Q: The target is the ATP-dependent Clp protease adapter protein ClpS, from Pseudomonadota.

Target sequence: MADRPGDDDGDAGVKLDTKPKTKRPPLYKVMILNDDYTPMEFVVHVLERFFGLSHAQAFEIMLTVHKKGLAVVGVFSFEVAETKVTQVMDFARRHQHPLQCTMEKE

Starting minibinder: MSEEAERLLRELIRKVLEEDKGAGWRLYEVFKEILEGAKRGEREGRELLREYVDLMELVRKEIAERFPELREAYDRVYREARREVRR

Modelled complex:
Amino acid sequence: MADRPGDDDGDAGVKLDTKPKTKRPPLYKVMILNDDYTPMEFVVHVLERFFGLSHAQAFEIMLTVHKKGLAVVGVFSFEVAETKVTQVMDFARRHQHPLQCTMEKE
Amino acid sequence: MSEEAERLLRELIRKVLEEDKGAGWRLYEVFKEILEGAKRGEREGRELLREYVDLMELVRKEIAERFPELREAYDRVYREARREVRR
């Protein structure tokens, strides 16, 4: 009963690198861009709905977008980032707003 | 700004301030930074202050009604912002 999973060798002996192909999968920043036409409250709503941000977090990111021209709203795997960008862009267009959302390798 | 947009934005500001007491102070620091940039004579800072003064007014109104501990700080930054925009 004293032996617990993972107590013996492999993990503790985490070699610096035992394989030539240990590159991590790349991560992608998802960003919201400023524009003169999308209402502030809509941007906050998008951030809350699609990125799970609190009212305060979303509001502060919205101000950053307005002040600096863009803001990073999250970092994700390629597939998740692509999904977030698509969801935001589709939602904004259905509501007739020109809001731009993009992704870029971190 | 339309009356409807102003109403929605005020409601949002209220939710933010009720959700997170720290948000009121963080937003105050954002407004101060914008004001200080404008006071230094930076073109971008003055343009940004002009864009933000209406938002500052809406936040100040919500602060005055609901968060008296922040009232004096926001009144001061808003009065200075109004003076700076008029220069």
């Amino acid at each position: 009963m004293a032996d617990r999973p993972g107590d013996d060798d492999g993990d503790a002996g985490v070699k610096l690198d035992t394989k030539p192909k240990t590159k991590r999968p790349p991560l992608y920043k998802v960003m919201i861009l400023n524009d003169d036409y999308t209402p502030m409250e809509f941007v906050v709503h998008v951030l809350e709905r699609f990125f799970g941000l609190s009212h305060a977090q979303a509001f502060e990111i919205m101000l950053t977008v307005h002040k600096k021209g863009l803001a990073v709203v999250g970092v994700f795997s390629f597939e998740v980032a692509e999904t977030k960008v698509t969801q935001v862009m589709d939602f904004a267009r259905r509501h007739q707003h020109p809001l731009q959302c993009t992704m870029e390798k971190e | 700004m339309s009356e409807e947009a102003e109403r929605l934005l005020r409601e949002l500001i209220r939710k933010v301030l009720e959700e997170d007491k720290g948000a009121g102070w963080r937003l105050y620091e954002v407004f101060k930074e914008i004001l200080e940039g404008a006071k230094r004579g930076e073109r971008e800072g003055r343009e940004l202050l002009r864009e933000y003064v209406d938002l500052m007014e809406l936040v100040r109104k919500e602060i005055a009604e609901r968060f008296p501990e922040l009232r004096e700080a926001y009144d001061r930054v808003y009065r200075e912002a109004r003076r700076e925009v008029r220069r």

A: Every structure and binding effect discussed here is a computer prediction, not a measurement.

Q: The first step is L12M+L48F. Binder Leu12 rests against target Glu41, Val44 and Phe59, and binder Leu48 against target Lys67. What happens?

A: The variant greatly underperforms the starting design in silico. It has no reliable binding pose, and the effects of the two mutations cannot be separated.

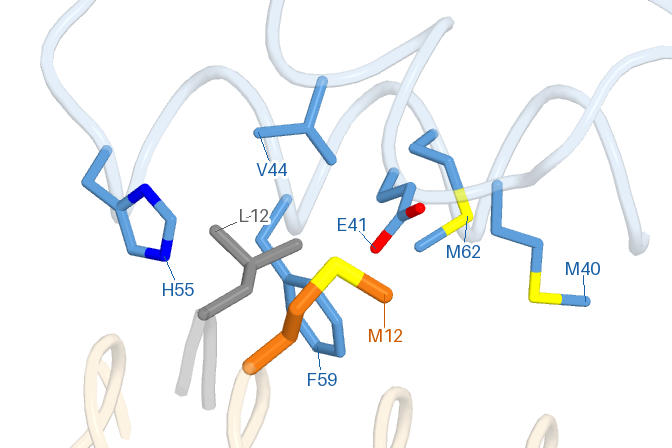
L12M near target Glu41, Val44 and Phe59, with the old side chain gray, the new one orange and target residues blue. Dashes in these pictures mark polar contacts in a single prediction; the text counts only contacts that most of the models share.

Q: Back on the starting design, what about L8F? Leu8, in the binder's first helix, touches target Glu41.

A: Binding is predicted to be much weaker. The binder cannot be placed with confidence, so no contacts explain the loss.

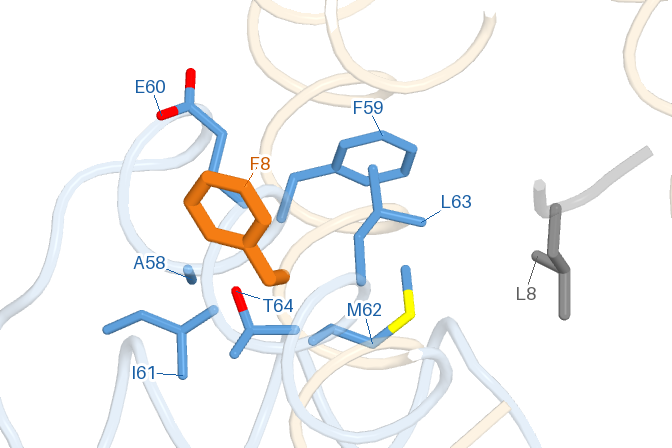
L8F overlaid on the earlier pose, with target residues including Phe59, Met62 and Leu63.

Q: In L9A+L27M, binder Leu9 starts against target Met40, and binder Leu27 against target Phe59. How does that fare?

A: It underperforms badly in silico, with an uncertain pose. Alanine may leave too little nonpolar surface against Met40, though the flexible methionine at binder position 27 could also contribute.

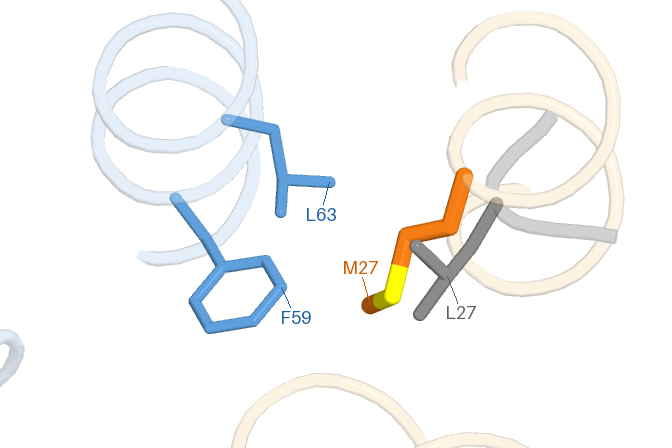
L27M beside target Phe59 and Leu63.

Q: And E19K+L48V? Binder Glu19 hydrogen-bonds to target Ser54 and the backbone of His55 and Ala56, while binder Leu48 meets target Lys67.

A: This variant is predicted to bind far more weakly, and no dependable pose emerges. A carboxylate suits the exposed backbone amides at the start of a target helix, so lysine plausibly fits poorly, but its effect is not isolated.

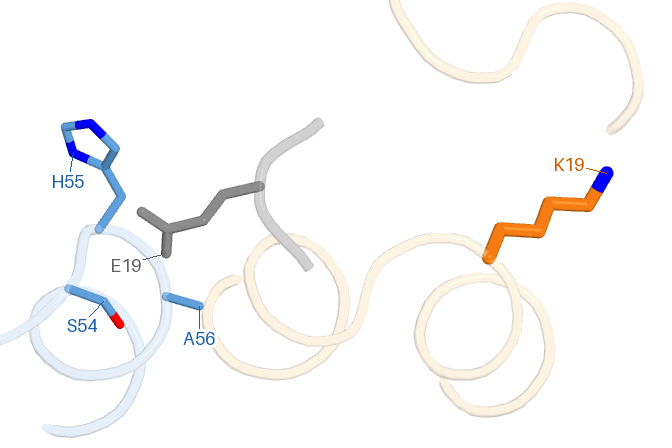
E19K superimposed on the earlier pose, with target Ser54, His55 and Ala56.

Q: What does L12F+E51D do? Binder Leu12 lies against target Glu41, Val44 and Phe59, whereas binder Glu51 only grazes target His66.

A: In silico it underperforms by a wide margin, leaving the placement unresolved. The ring might crowd position 12, or the shorter aspartate might lose useful reach.

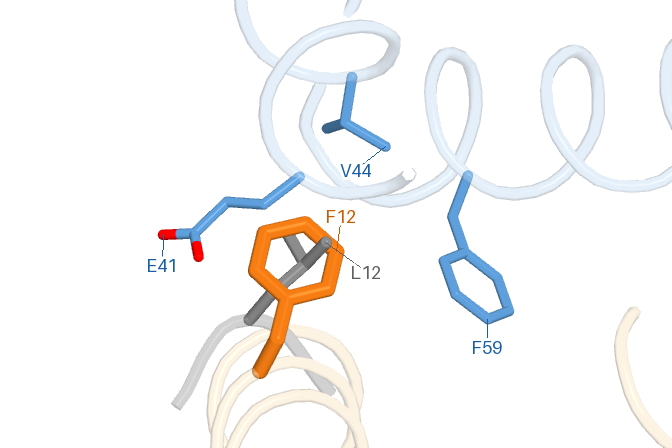
L12F with target Glu41, Val44 and Phe59.

Q: How about L9F+L48S, replacing the binder leucines that touch target Met40 and Lys67, respectively?

A: Much weaker binding is predicted, without a trustworthy pose. Serine may give up useful packing along the lysine's hydrocarbon stem, although this pair cannot show what either mutation does alone.

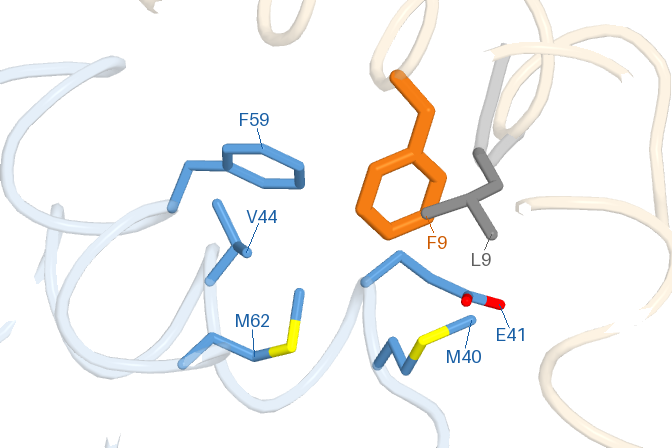
L9F with target residues including Met40, Phe59 and Met62.

Q: L8F+L9F changes neighboring binder leucines, which contact target Glu41 and Met40. What is the result?

A: It strongly outperforms the start in silico and becomes the best design so far. Binder Phe8 covers target Glu41 and Val44, while binder Phe9 reaches target Met40, Glu41, Phe59 and Met62. The rings probably fill this largely nonpolar patch more completely. Since L8F alone does badly, its effect evidently depends on its neighbor.

Elsewhere, binder Leu12 gains contact with target His55, and binder Leu48 with target His66. Binder Glu19 loses its packing against target Ser54, and binder Asp20 comes near the like-charged target Glu60.

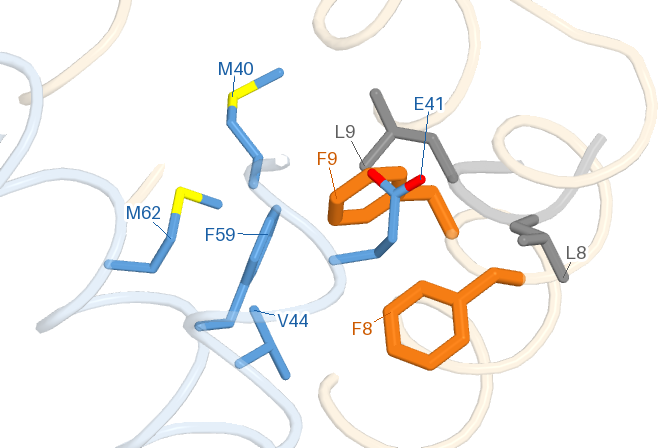
L8F+L9F with target Met40, Glu41, Val44, Phe59 and Met62.

Q: With both phenylalanines carried forward, what about E51L? Binder Glu51 now touches and hydrogen-bonds to target His66.

A: The mutant is predicted to bind much more weakly than the best design so far. Leu51 merely brushes target Met40, and binder Tyr52 loses its hydrogen bond to the backbone of target Leu63. The lost polar contacts seem to outweigh any relief from binder Asp20 no longer sitting near target Glu60.

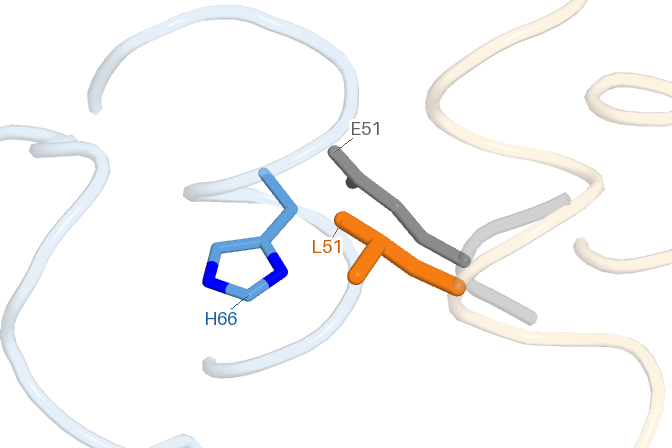
E51L beside target His66.

Q: Next is K15L+E19D. Both binder residues touch target His55, and Glu19 hydrogen-bonds to target Ser54 and the backbone of His55 and Ala56. What follows?

A: The pair underperforms in silico. The binder adopts a different pose, where neither new residue keeps a consistent contact. Aspartate may be too short for glutamate's hydrogen bonds, though losing the lysine may matter too.

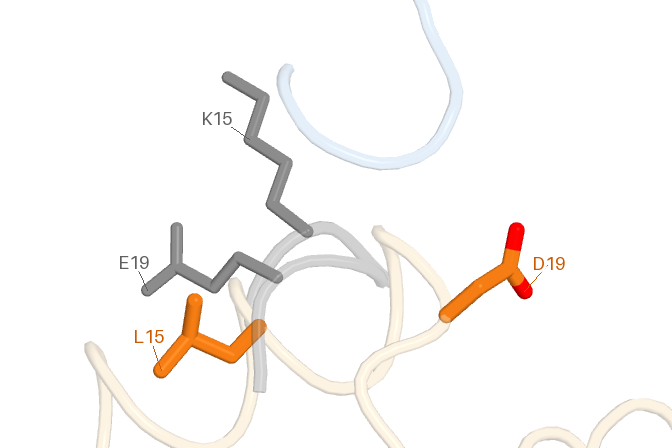
K15L+E19D with the old binder overlaid on the new pose and no target residue near enough to draw.

Q: Binder Asp20 sits in a loop near target Glu60, another negative charge. What does D20F do?

A: Predicted binding is far weaker, with no convincing pose. Removing a repulsion is apparently not enough; perhaps aspartate helps shape the loop.

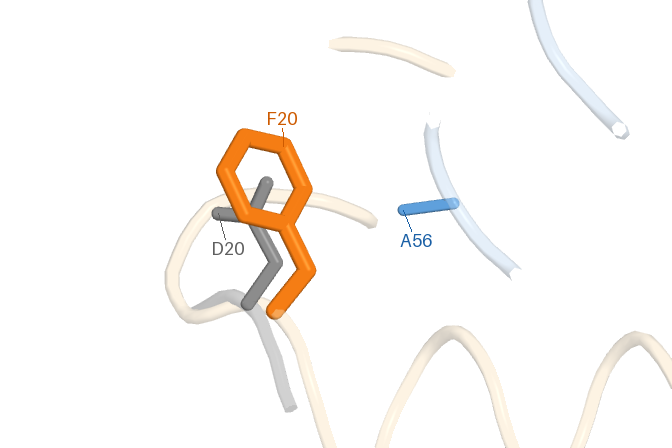
D20F beside target Ala56.

Q: And Y52W? Tyr52, in the binder's third helix, lies against target Leu63 and His66 and hydrogen-bonds to the Leu63 backbone.

A: This is predicted to bind much more tightly, making it the best design so far. Trp52 contacts target Leu63, His66 and Lys67 and hydrogen-bonds to His66. The larger indole likely covers more of this helix end while still offering a hydrogen-bond donor. Binder Arg26 loses its packing against target Glu60 but keeps their salt bridge.

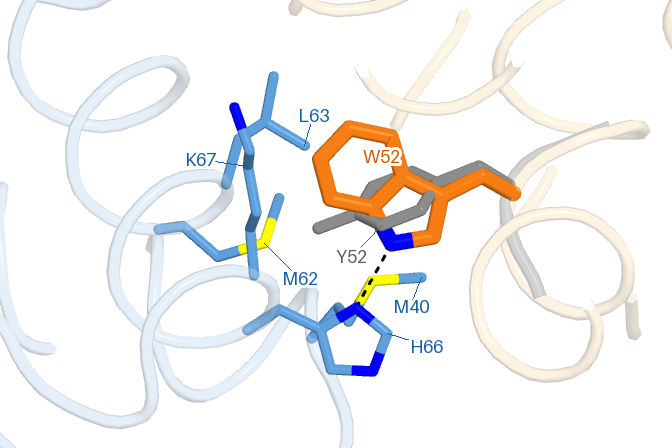
Y52W with target residues including Leu63, His66 and Lys67.

Q: Building on L8F+L9F+Y52W, what about D20V? Binder Asp20 now touches target Ala56 and remains near Glu60.

A: It underperforms heavily in silico and cannot be reliably placed. Both nonpolar replacements do poorly, suggesting that the loop prefers a small polar residue despite the nearby charge.

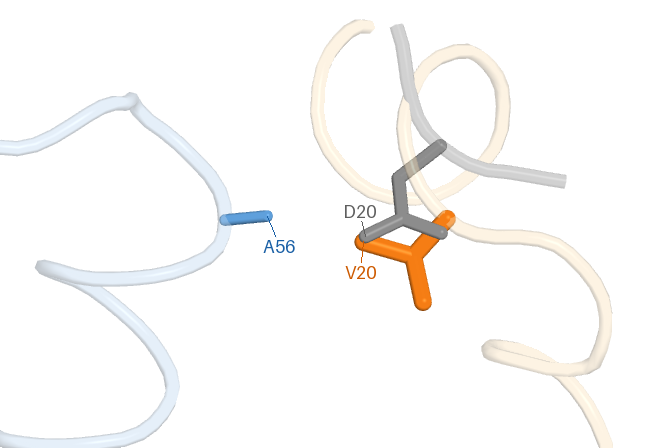
D20V next to target Ala56.

Q: L27M+W52Y alters binder Leu27, against target Phe59, and binder Trp52, against target Leu63, His66 and Lys67. How does it compare?

A: The prediction is much weaker binding. Met27 still meets Phe59, while Tyr52 touches target Met40, Leu63 and His66 without tryptophan's hydrogen bond or Lys67 contact. Binder Ile13, Asp20 and Glu51 lose packing against target Phe59, Ala56 and His66, respectively, and Glu51 nears the like-charged target Asp36. Undoing Y52W probably contributes, but L27M may as well.

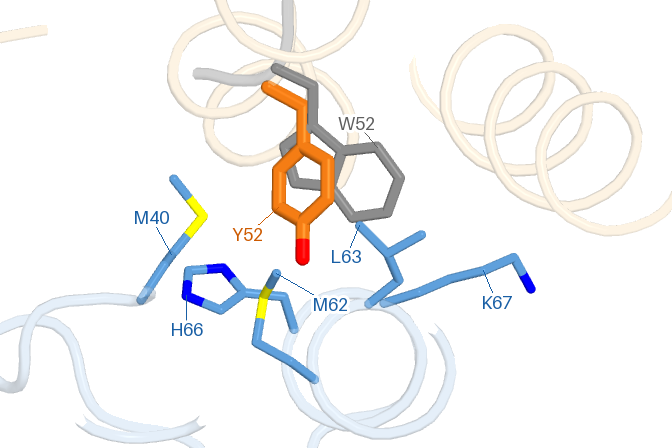
W52Y with target residues including Met40, Leu63, His66 and Lys67.

Q: What of L12F+L27K? Both binder leucines touch target Phe59, and Leu12 also meets target Val44 and His55.

A: It greatly underperforms the best design so far in silico, and its pose is uncertain. A charge beside Phe59 could be costly, as could extra bulk at binder position 12.

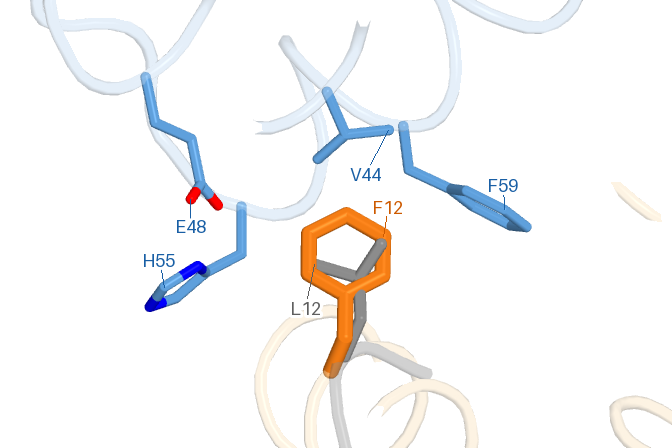
L12F placed on the earlier pose, with target Val44, Glu48, His55 and Phe59.

Q: F8L+W52D replaces binder Phe8, on target Glu41 and Val44, and binder Trp52, on target Leu63, His66 and Lys67. What happens?

A: The variant is predicted to bind far more weakly, with no settled pose. Both mutations remove aromatic surface, which may strip packing from two parts of the interface at once.

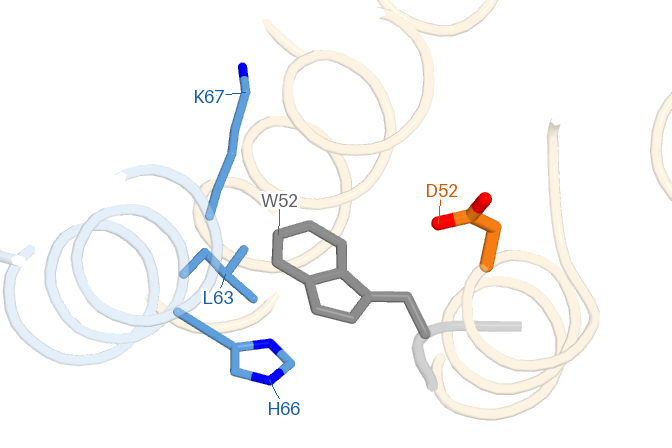
W52D overlaid on the earlier pose, with target Leu63, His66 and Lys67.

Q: And F9Y+R26F? Binder Phe9 nestles among target Met40, Glu41, Phe59 and Met62, and binder Arg26 forms a salt bridge with target Glu60.

A: In silico it underperforms sharply, and the pose changes. Tyr9 now touches target Ala56 and Phe59 and hydrogen-bonds to His55 and the Ala56 backbone. Phe26 lies against target Met40, Met62, Leu63 and His66. A hydroxyl in a nonpolar site, the lost salt bridge, or both may disfavor the earlier arrangement.

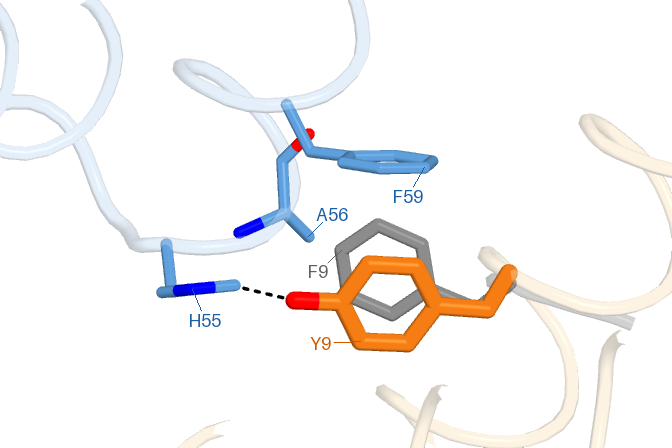
F9Y with the old binder superimposed on the new pose, beside target His55, Ala56 and Phe59.

Q: Binder Lys15 leans against target His55. How does K15Y fare?

A: Much weaker binding is predicted. With no reliable pose the reason is unclear, though a rigid ring may fit less readily than flexible lysine.

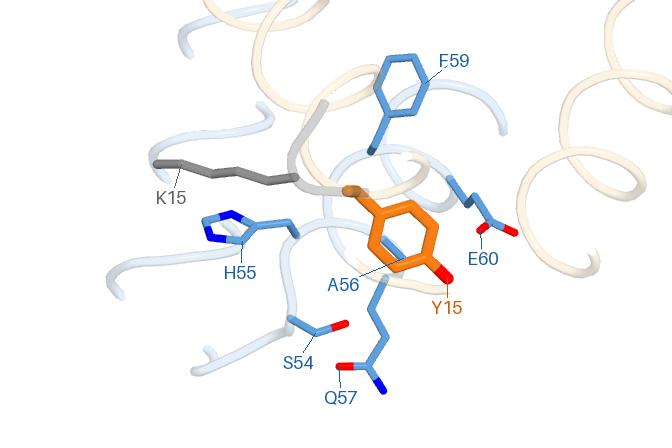
K15Y placed on the earlier pose, with target residues including Ser54, His55 and Ala56.

Q: Which design is best overall?

A: The one carrying L8F+L9F+Y52W, which far outperforms the start in silico and has a confidently predicted interface.

Its sequence is: MSEEAERFFRELIRKVLEEDKGAGWRLYEVFKEILEGAKRGEREGRELLREWVDLMELVRKEIAERFPELREAYDRVYREARREVRR

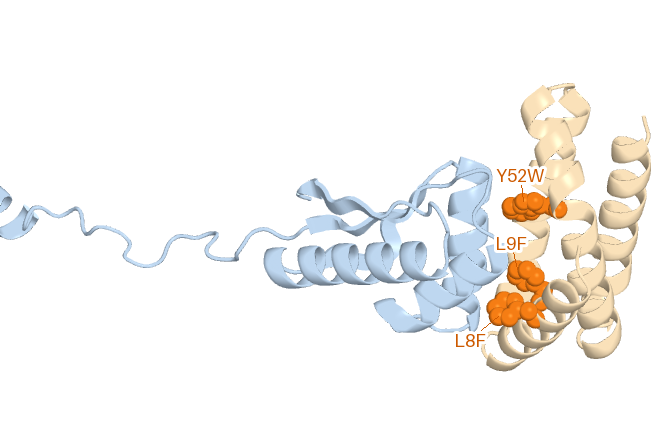
The final complex, with the target pale blue, the binder pale orange and the L8F+L9F+Y52W side chains as orange spheres.

Q: What does this target want from a binder?

A: The predictions favor a nonpolar center with polar edges. Binder positions 8 and 9 favor phenylalanines as a pair, covering the target's patch around Met40, Val44 and Met62. Position 52 favors tryptophan against target Leu63, His66 and Lys67. The binder's aliphatic Leu12, Ile13, Val16, Leu27, Leu55 and Val59 surround target Phe59, and its Leu48 meets target His66 and Lys67.

At the edges, the favored design keeps binder Glu19 hydrogen-bonded to target Ser54 and the adjoining backbone, and binder Glu51 to target His66. Binder Arg26 and Glu33 form salt bridges with target Glu60 and Lys67, respectively.

On the binder, the predictions argue against Phe8 without Phe9, nonpolar replacements for Asp20, leucine at 51 and tyrosine at 15. Replacing Leu12, Glu19, Arg26, Leu27 or Leu48 also looks unfavorable, though that evidence comes only from paired mutations.